Mutating a helical minibinder against Schizosaccharomyces pombe protein C1840.07c

The surface that this minibinder covered on its target, the uncharacterized fission yeast protein C1840.07c, consisted largely of loops, with some helical segments. It combined a hydrophobic patch of tryptophans and an isoleucine with several arginines and a scattering of other aromatic and polar side chains.

Target sequence: YFNVNQLFDHEFIKVFPNFKGNVEAKIKYPTVVYAIGDIHGDFPNALDVLSAAGVVSPVFPHEWTAGNATLVQTGDVVDRGPDTRKLFRWFNDLHKQAEKHGGRVVRLLGNHEFMNAKGDWRYVHPGDKASYPEPSEENRIIDWGHSGEIGNLLLSEYNVTYKDNTTGSHFMHAGLSPEWAYREETVNELGKELLSHFMSREKIPEYLEDFWAIEGPMWYRGLAQLSEEEACEVALNVTKTLNVNRLVMGHTPQFHGIVSRCEGRILLIDTGLCSAYAGERAVLRISQNDTDSIVEAVYRGKIVKL

Starting binder, 120 residues: SPELKMLSFLIYYIVELIYFVERAKNLIKQGKYDEAEKLLELVEEEVRFLKEEAEKLRKEGHEEAAKRVEEVAKKLKELIKELKELLEKGDYEEAIELLRKMLELIRKLAEEIYKLAREE

Predicted starting complex, target first:
Amino acid sequence: YFNVNQLFDHEFIKVFPNFKGNVEAKIKYPTVVYAIGDIHGDFPNALDVLSAAGVVSPVFPHEWTAGNATLVQTGDVVDRGPDTRKLFRWFNDLHKQAEKHGGRVVRLLGNHEFMNAKGDWRYVHPGDKASYPEPSEENRIIDWGHSGEIGNLLLSEYNVTYKDNTTGSHFMHAGLSPEWAYREETVNELGKELLSHFMSREKIPEYLEDFWAIEGPMWYRGLAQLSEEEACEVALNVTKTLNVNRLVMGHTPQFHGIVSRCEGRILLIDTGLCSAYAGERAVLRISQNDTDSIVEAVYRGKIVKL
Amino acid sequence: SPELKMLSFLIYYIVELIYFVERAKNLIKQGKYDEAEKLLELVEEEVRFLKEEAEKLRKEGHEEAAKRVEEVAKKLKELIKELKELLEKGDYEEAIELLRKMLELIRKLAEEIYKLAREE
């Protein structure tokens, strides 16, 4: 049994003003799903916005505070910032903590995770490399491989997509074209196969070439970059095919905050929150009951209905 | 189009470069110079990787695209050097104009590569 008195600790509420609001929303809307986009190695900024949303404690050791809610992290944890290993460990620990309360942390693969697994380190921050003992490059290769801590997490705990039937929401890093939406049931297994081939430094088999292509699930930007009219045509097709109400994706930065397109069918949640991009820090919140959903962007000092 | 598959990742990196340069310009307009300077480091890295992509294109037989990309990468490198000097002097209006010129150059490159991808 969850003890609601733990949520009303007076000292806790003083530190986390949005925490009381989260409890009140939970009473009206028993299902809550949070989503955070591209982090790119910036633990302080991820902590800042997740704690402001009431998902984690701002006080060390920054544990789970969202009860039985779901947090979806939509990939690109690695590159550009230094805190890669800390972030992977932190999200893994948060998942374990959330399970004790009936919640979960759903972790999804971004294209930058695939790039790192294949040995394409063009965007790796020096602090990430330096987090390994010498010889740091060799130890990082091992860590991102089949025997490594990060590599094992990626193969066992990460998917390309997540469909949340309770909220009618589909989450992924980049996006699905209509062709790939039609084949969505294959996407997670194909992603795992590609990741394994990359970790072994193997040539991509022919049947995976279209998966990794620019129009494939790890790179597709059409829902973000097409005109409103064209993107909405794609979104109407894809939501109907997947039987969902909305598509949530990162990958394409929206520096001024979370963007809604096509009457809420497209939610772009990569806000460039890492310090390298200097974008907004935002978390998506979807609150659901039997009849209604509320979709909101949670910022460090305000909440905006989408 | 089928031709976009041939050059698709090159176009992806060119679009990324457009995003970073646009962002740097906007940060300077907002007076956020330290943040712009950090982003310019990413712009420099993208220009270097663009040159590396051109070398891959040459190996795969796309000599015309590779040559054009190398030309633009070289010009961008020189403009970034000038941009850093302008920022050091506090010549922010000139820096913004230089970033606009960089964007024109990058967009023209994107158009040229897209046409080559379509015409195979």

The binder's first helix ran from the target's Trp212, Ile214 and Trp219, past Arg221 and Gln225, to Phe255 and Tyr277. Its second helix met target residues including Arg80, Arg122 and Tyr123. Each design below was made from the best one so far, called the parent, and compared with it. All structures and binding effects came from computation rather than experiment.

Design 1. The mutation L4Y, near the start of the binder's first helix, had a positive predicted effect. Leu4 had made no steady contact with the target, whereas the longer tyrosine just reached the target's Glu215. The binder's Phe9 also gained contact with Ala213 in the same target loop. So light a touch by Tyr4 hardly explained the result alone, and the helix may have settled better against the loop. This design became the parent.

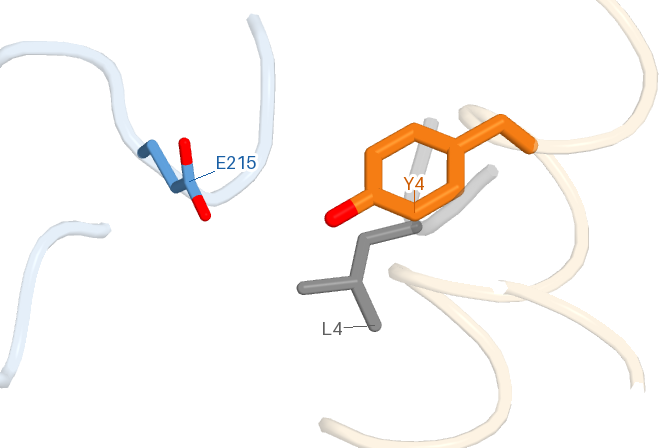
L4Y beside target Glu215, with the old binder laid onto the new pose, the old side chain in gray, the new one in orange and the target in blue. Only one of the repeated predictions is pictured each time, with dashes for its possible hydrogen bonds; the text follows the consensus of the predictions, so the two can differ.

Design 2. N26I, toward the other end of the first helix, was disfavored by the calculation. Asn26 had no steady partner, and isoleucine only grazed the target's His256. Elsewhere, binder Arg23 lost a hydrogen bond to the backbone of target Tyr277, binder Phe9 left target Ala213, and binder Lys5 traded a salt bridge with target Asp210 for packing against Glu209. The nonpolar side chain apparently offered little to offset these losses, and the parent was kept.

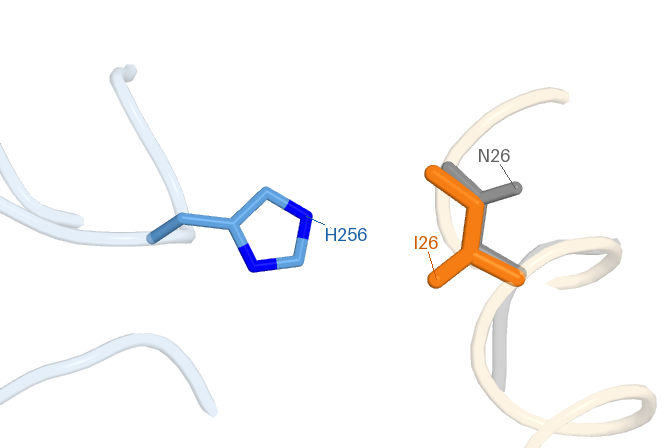
N26I on the binder, shown with target His256.

Design 3. With N26D at the same position, the modelled interaction got stronger. Aspartate formed a hydrogen bond to the target's His256 that asparagine had not made. A carboxylate is a good acceptor for a histidine NH, while an isoleucine side chain cannot hydrogen-bond at all, which plausibly explained the order of the three residues. N26D was carried forward with L4Y.

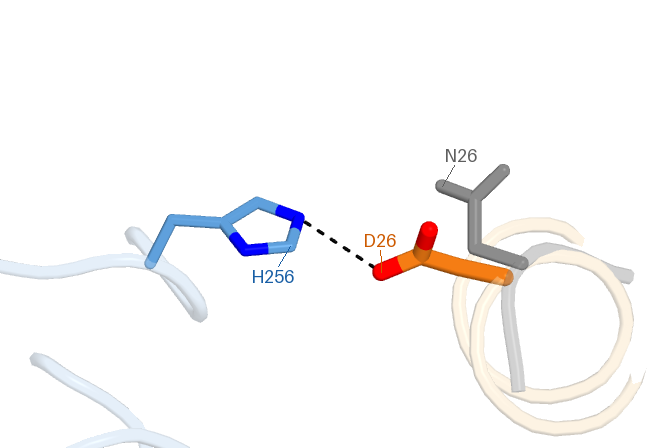
N26D on the binder, shown with target His256.

Design 4. Predicted affinity was far lower after Y13E, in the middle of the first helix. Tyr13 had rested against the target's Arg122. Glutamate kept that contact and added both a salt bridge to it and a hydrogen bond to target Tyr123. However, binder Phe9 and Tyr12 lost their hold on target Ile214, and Tyr12 also left target Arg221, although the start of the helix gained some packing. The new polar bonds may have drawn the helix out of a better fit, which shows why a mutation should be judged across the whole interface. Tyr13 stayed.

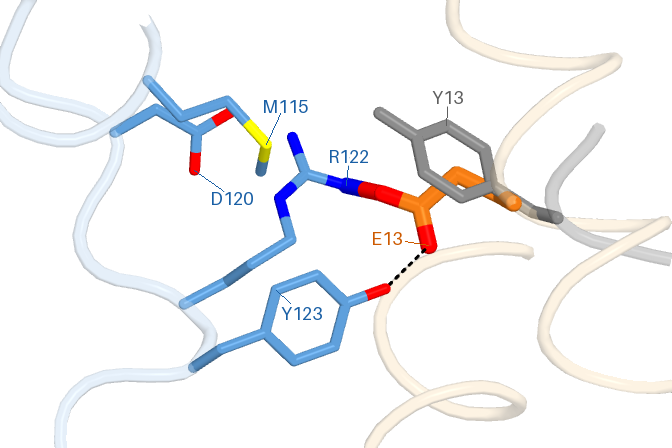
Y13E among target residues Met115, Asp120, Arg122 and Tyr123.

Design 5. The charge reversal K5E left predicted affinity about the same. In the parent, Lys5 only brushed the target's Glu209. Glutamate instead lay against target Ala213 and hydrogen-bonded to the backbone of Ile214. These contacts brought no net gain, perhaps because they only repaid the cost of taking a carboxylate partly out of water. The mutation was not kept.

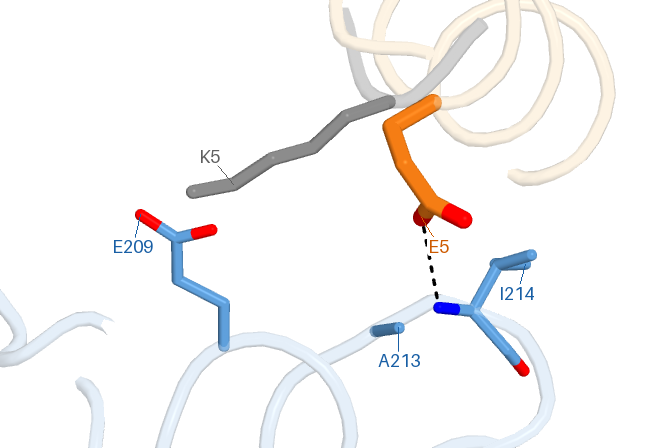
K5E with target residues Glu209, Ala213 and Ile214.

Design 6. K5S was inferior to the parent by the score. Serine gave up lysine's light contact with target Glu209 and found no steady replacement. Binder Ser1 engaged Glu209 instead, but binder Glu3 came close to the like-charged target Asp210. Since glutamate had been tolerated at position 5, the loss of reach seemed a likelier cause than the loss of positive charge alone. Lys5 remained.

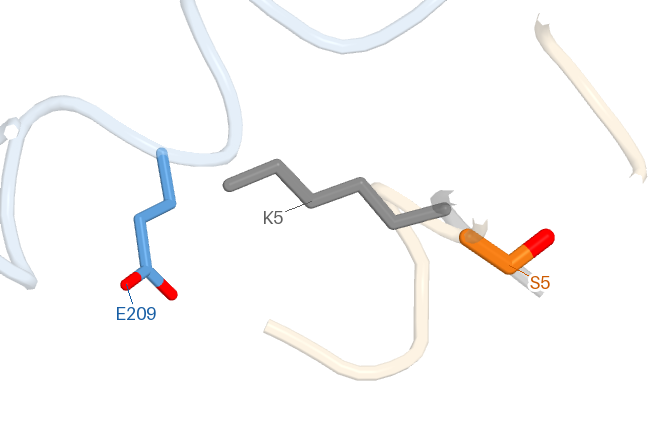
K5S next to target Glu209.

Design 7. The calculation favored V15D, midway along the first helix. Valine had only skimmed the target's Arg221 and Gln225, whereas aspartate hydrogen-bonded to Gln225. A small acidic residue probably suited this polar, positively charged spot well enough to outweigh the lost packing between binder Tyr12 and target His251. V15D joined the parent.

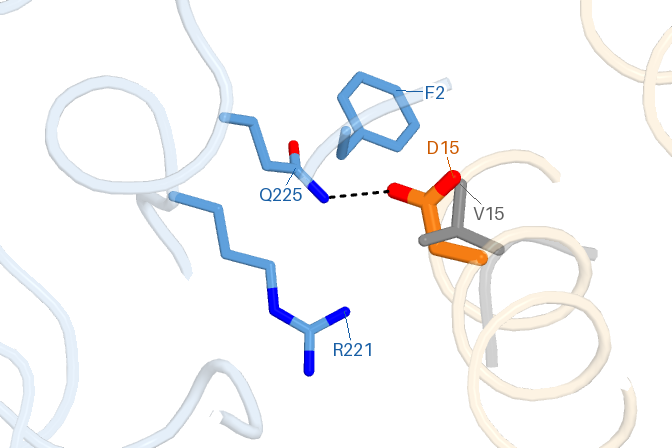
V15D with target residues Phe2, Arg221 and Gln225.

Design 8. Y13F and Y19E together had a roughly neutral predicted effect. Phe13 lay against the target's Tyr123 and Trp219 rather than Arg122. Glu19 preserved the hydrogen bond to target Gln225 and formed a salt bridge with Arg221, but gave up the tyrosine ring's packing against Thr252, Pro253 and Phe255. Binder Tyr12 gained hydrogen bonds, while binder Glu16 lost its own bridge to Arg221 and Asp15 its bond to Gln225. The new acid may largely have displaced its neighbors from their partners, though the two mutations could not be judged separately. Neither was retained.

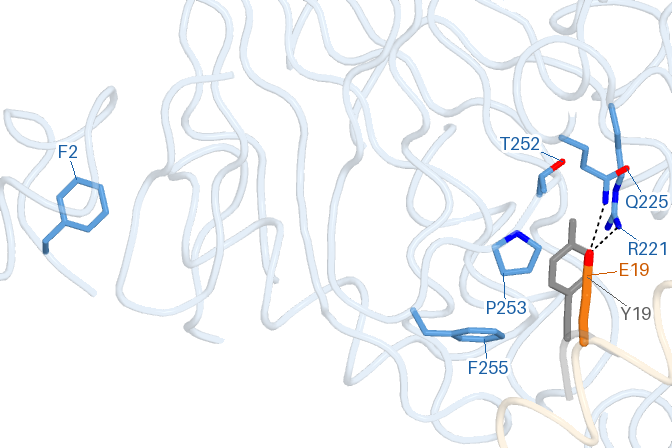
Y19E with target residues Arg221, Gln225, Thr252, Pro253 and Phe255.

Design 9. Pairing Y13F with E22W left the modelled interaction essentially unchanged. Phe13 kept tyrosine's contact with target Arg122 and added Tyr123, and Trp22 reached target Phe255 from a position that had lacked a steady partner. Against this, binder Tyr4 lost a hydrogen bond, Lys5 a salt bridge and Phe9 a packing contact, with target Glu215, Asp210 and Ile214 respectively. Gains and losses seemed to cancel, and the parent stood.

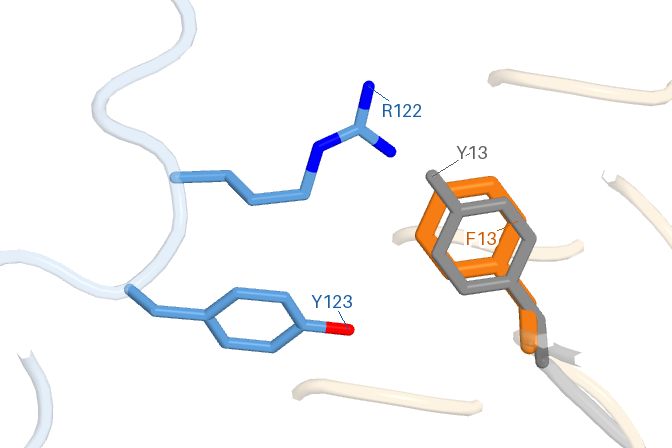
Y13F beside target Arg122 and Tyr123.

Design 10. The predicted effect of D15I with R107F was strongly negative. Isoleucine could not reproduce aspartate's hydrogen bond to target Gln225, and binder Tyr19 lost its bond to that residue as well. Binder Tyr4 and Lys5 also lost polar contacts. Position 107, on the fourth helix, had no steady target contact before or after. The return to a nonpolar residue at position 15 was thus the likelier cause, in keeping with design 7, although R107F might have affected the binder's fold. Both mutations were dropped.

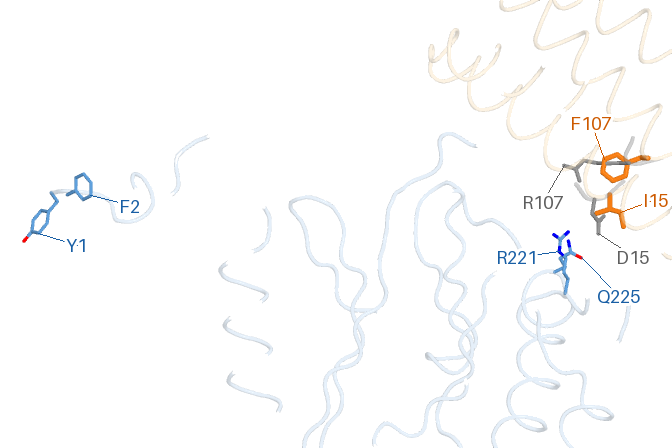
D15I and R107F, with target residues Tyr1, Phe2, Arg221 and Gln225.

Design 11. Combining S8L and Y13L gave slightly higher predicted affinity. Ser8 had touched only the target's Ile214, while leucine spread across Trp212, Ala213, Ile214 and Trp219. Leu13 gave up tyrosine's packing against target Arg122 and made only glancing contact with Tyr123. Nearby, binder Ile11 reached target Ile214, and binder Phe9 moved from target Trp212 and Ala213 to Met115. Fuller coverage of the hydrophobic patch was a plausible source of the gain, but neither mutation was tested alone. Both were carried forward.

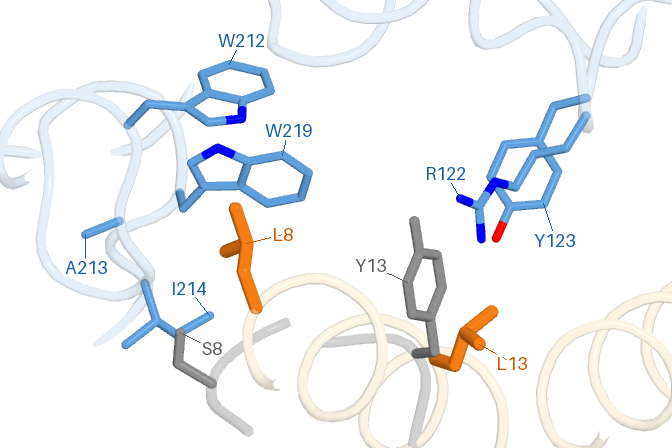
S8L and Y13L with target Arg122, Tyr123, Trp212, Ala213, Ile214 and Trp219, the old binder laid onto the new pose.

Design 12. With K5Y and F20Y, the modelled interaction got much weaker. Lys5, which in this parent formed a salt bridge with target Glu209, gave way to a ring lying against target Ile204 and Trp212. Tyr20 kept phenylalanine's packing against target Tyr277 and added hydrogen bonds to it and to Arg80. Meanwhile, binder Leu8, Tyr12 and Asp15 lost interactions with target Ala213, Arg221 and Gln225, respectively. Accommodating the larger side chains may have unseated the helix between them, but the blame could not be assigned to either one. The pair was discarded.

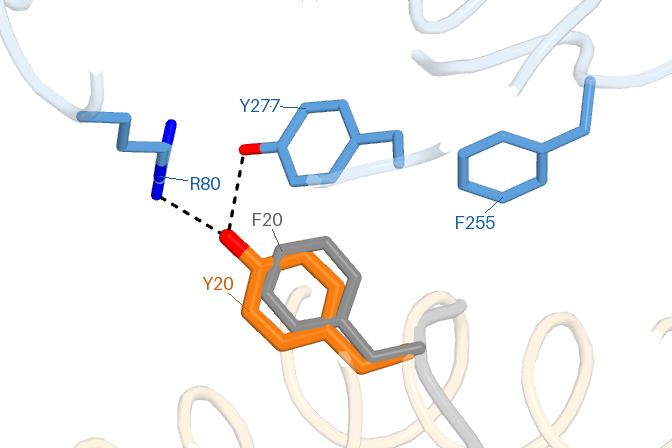
F20Y with target residues Arg80, Phe255 and Tyr277.

Design 13. L8M lowered predicted affinity. Methionine still reached the target's Trp212, Ile214 and Trp219 but missed Ala213. Binder Phe9 shifted from target Trp219 to Tyr123, and binder Lys5 lost its packing against target Glu209. Branched leucine probably fitted the patch more snugly than the more flexible methionine, so hydrophobicity alone did not seem sufficient. Leu8 was kept.

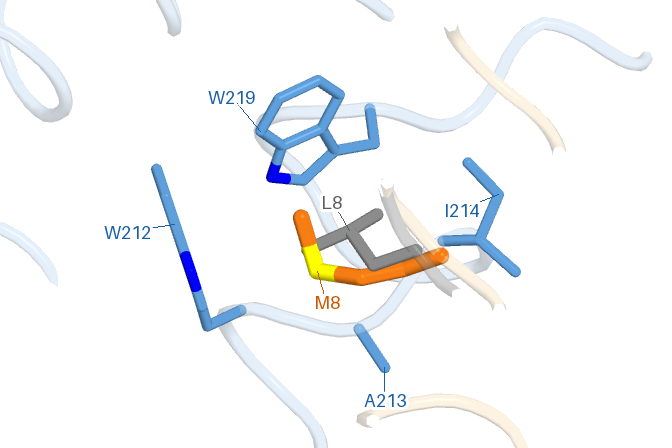
L8M against target Trp212, Ala213, Ile214 and Trp219.

Design 14. Q30T, at the end of the first helix, was level with the parent by the score. Gln30 had made marginal contact with the target's His256, and the shorter threonine had no steady partner. Packing shifted elsewhere with no clear net effect, suggesting that this rim position contributed little. The parent was unchanged.

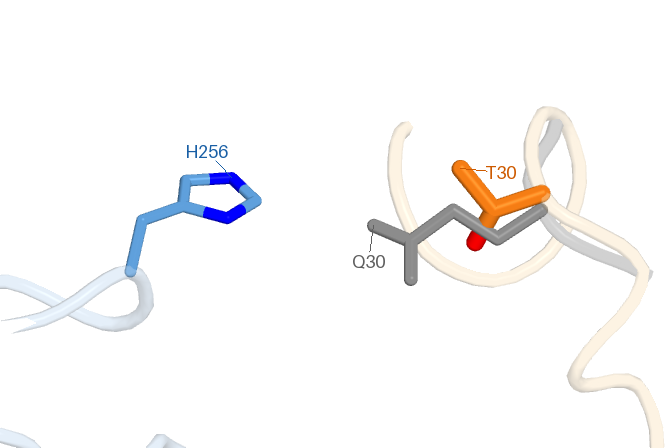
Q30T near target His256.

The best of the series was design 11, which carried L4Y, S8L, Y13L, V15D and N26D, all on the first helix. It was far superior to the starting binder by the score, and its interface was predicted with confidence.

Final sequence: SPEYKMLLFLIYLIDELIYFVERAKDLIKQGKYDEAEKLLELVEEEVRFLKEEAEKLRKEGHEEAAKRVEEVAKKLKELIKELKELLEKGDYEEAIELLRKMLELIRKLAEEIYKLAREE

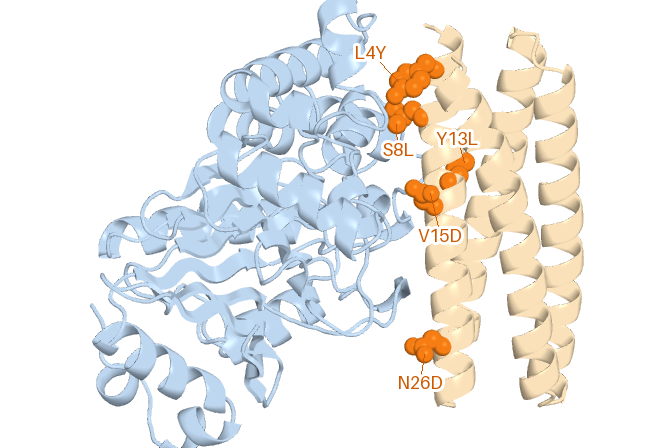
The whole final complex, with the target in pale blue, the binder in pale orange and the side chains that differ from the start as orange spheres.

For this target, the predictions favored a first helix that was largely hydrophobic near its start and offered short acids farther along. Leucine at binder position 8 covered the target's Trp212, Ile214 and Trp219, supported by Tyr4, Phe9, Ile11 and Tyr12. Aspartate at position 15 suited target Arg221 and Gln225, and aspartate at 26 suited target His256. Binder Tyr19 and Phe20 supplied aromatic packing, while Glu16, Glu46 and Glu53 paired with the target's arginines, although none of these was tested alone. The calculation disfavored serine at position 5, methionine at 8, isoleucine at 26 and especially glutamate at 13, as well as the pairs D15I with R107F and K5Y with F20Y. New polar contacts tended to be favored when the helix also kept its existing hold on the target's Ile214, Arg221 and Gln225.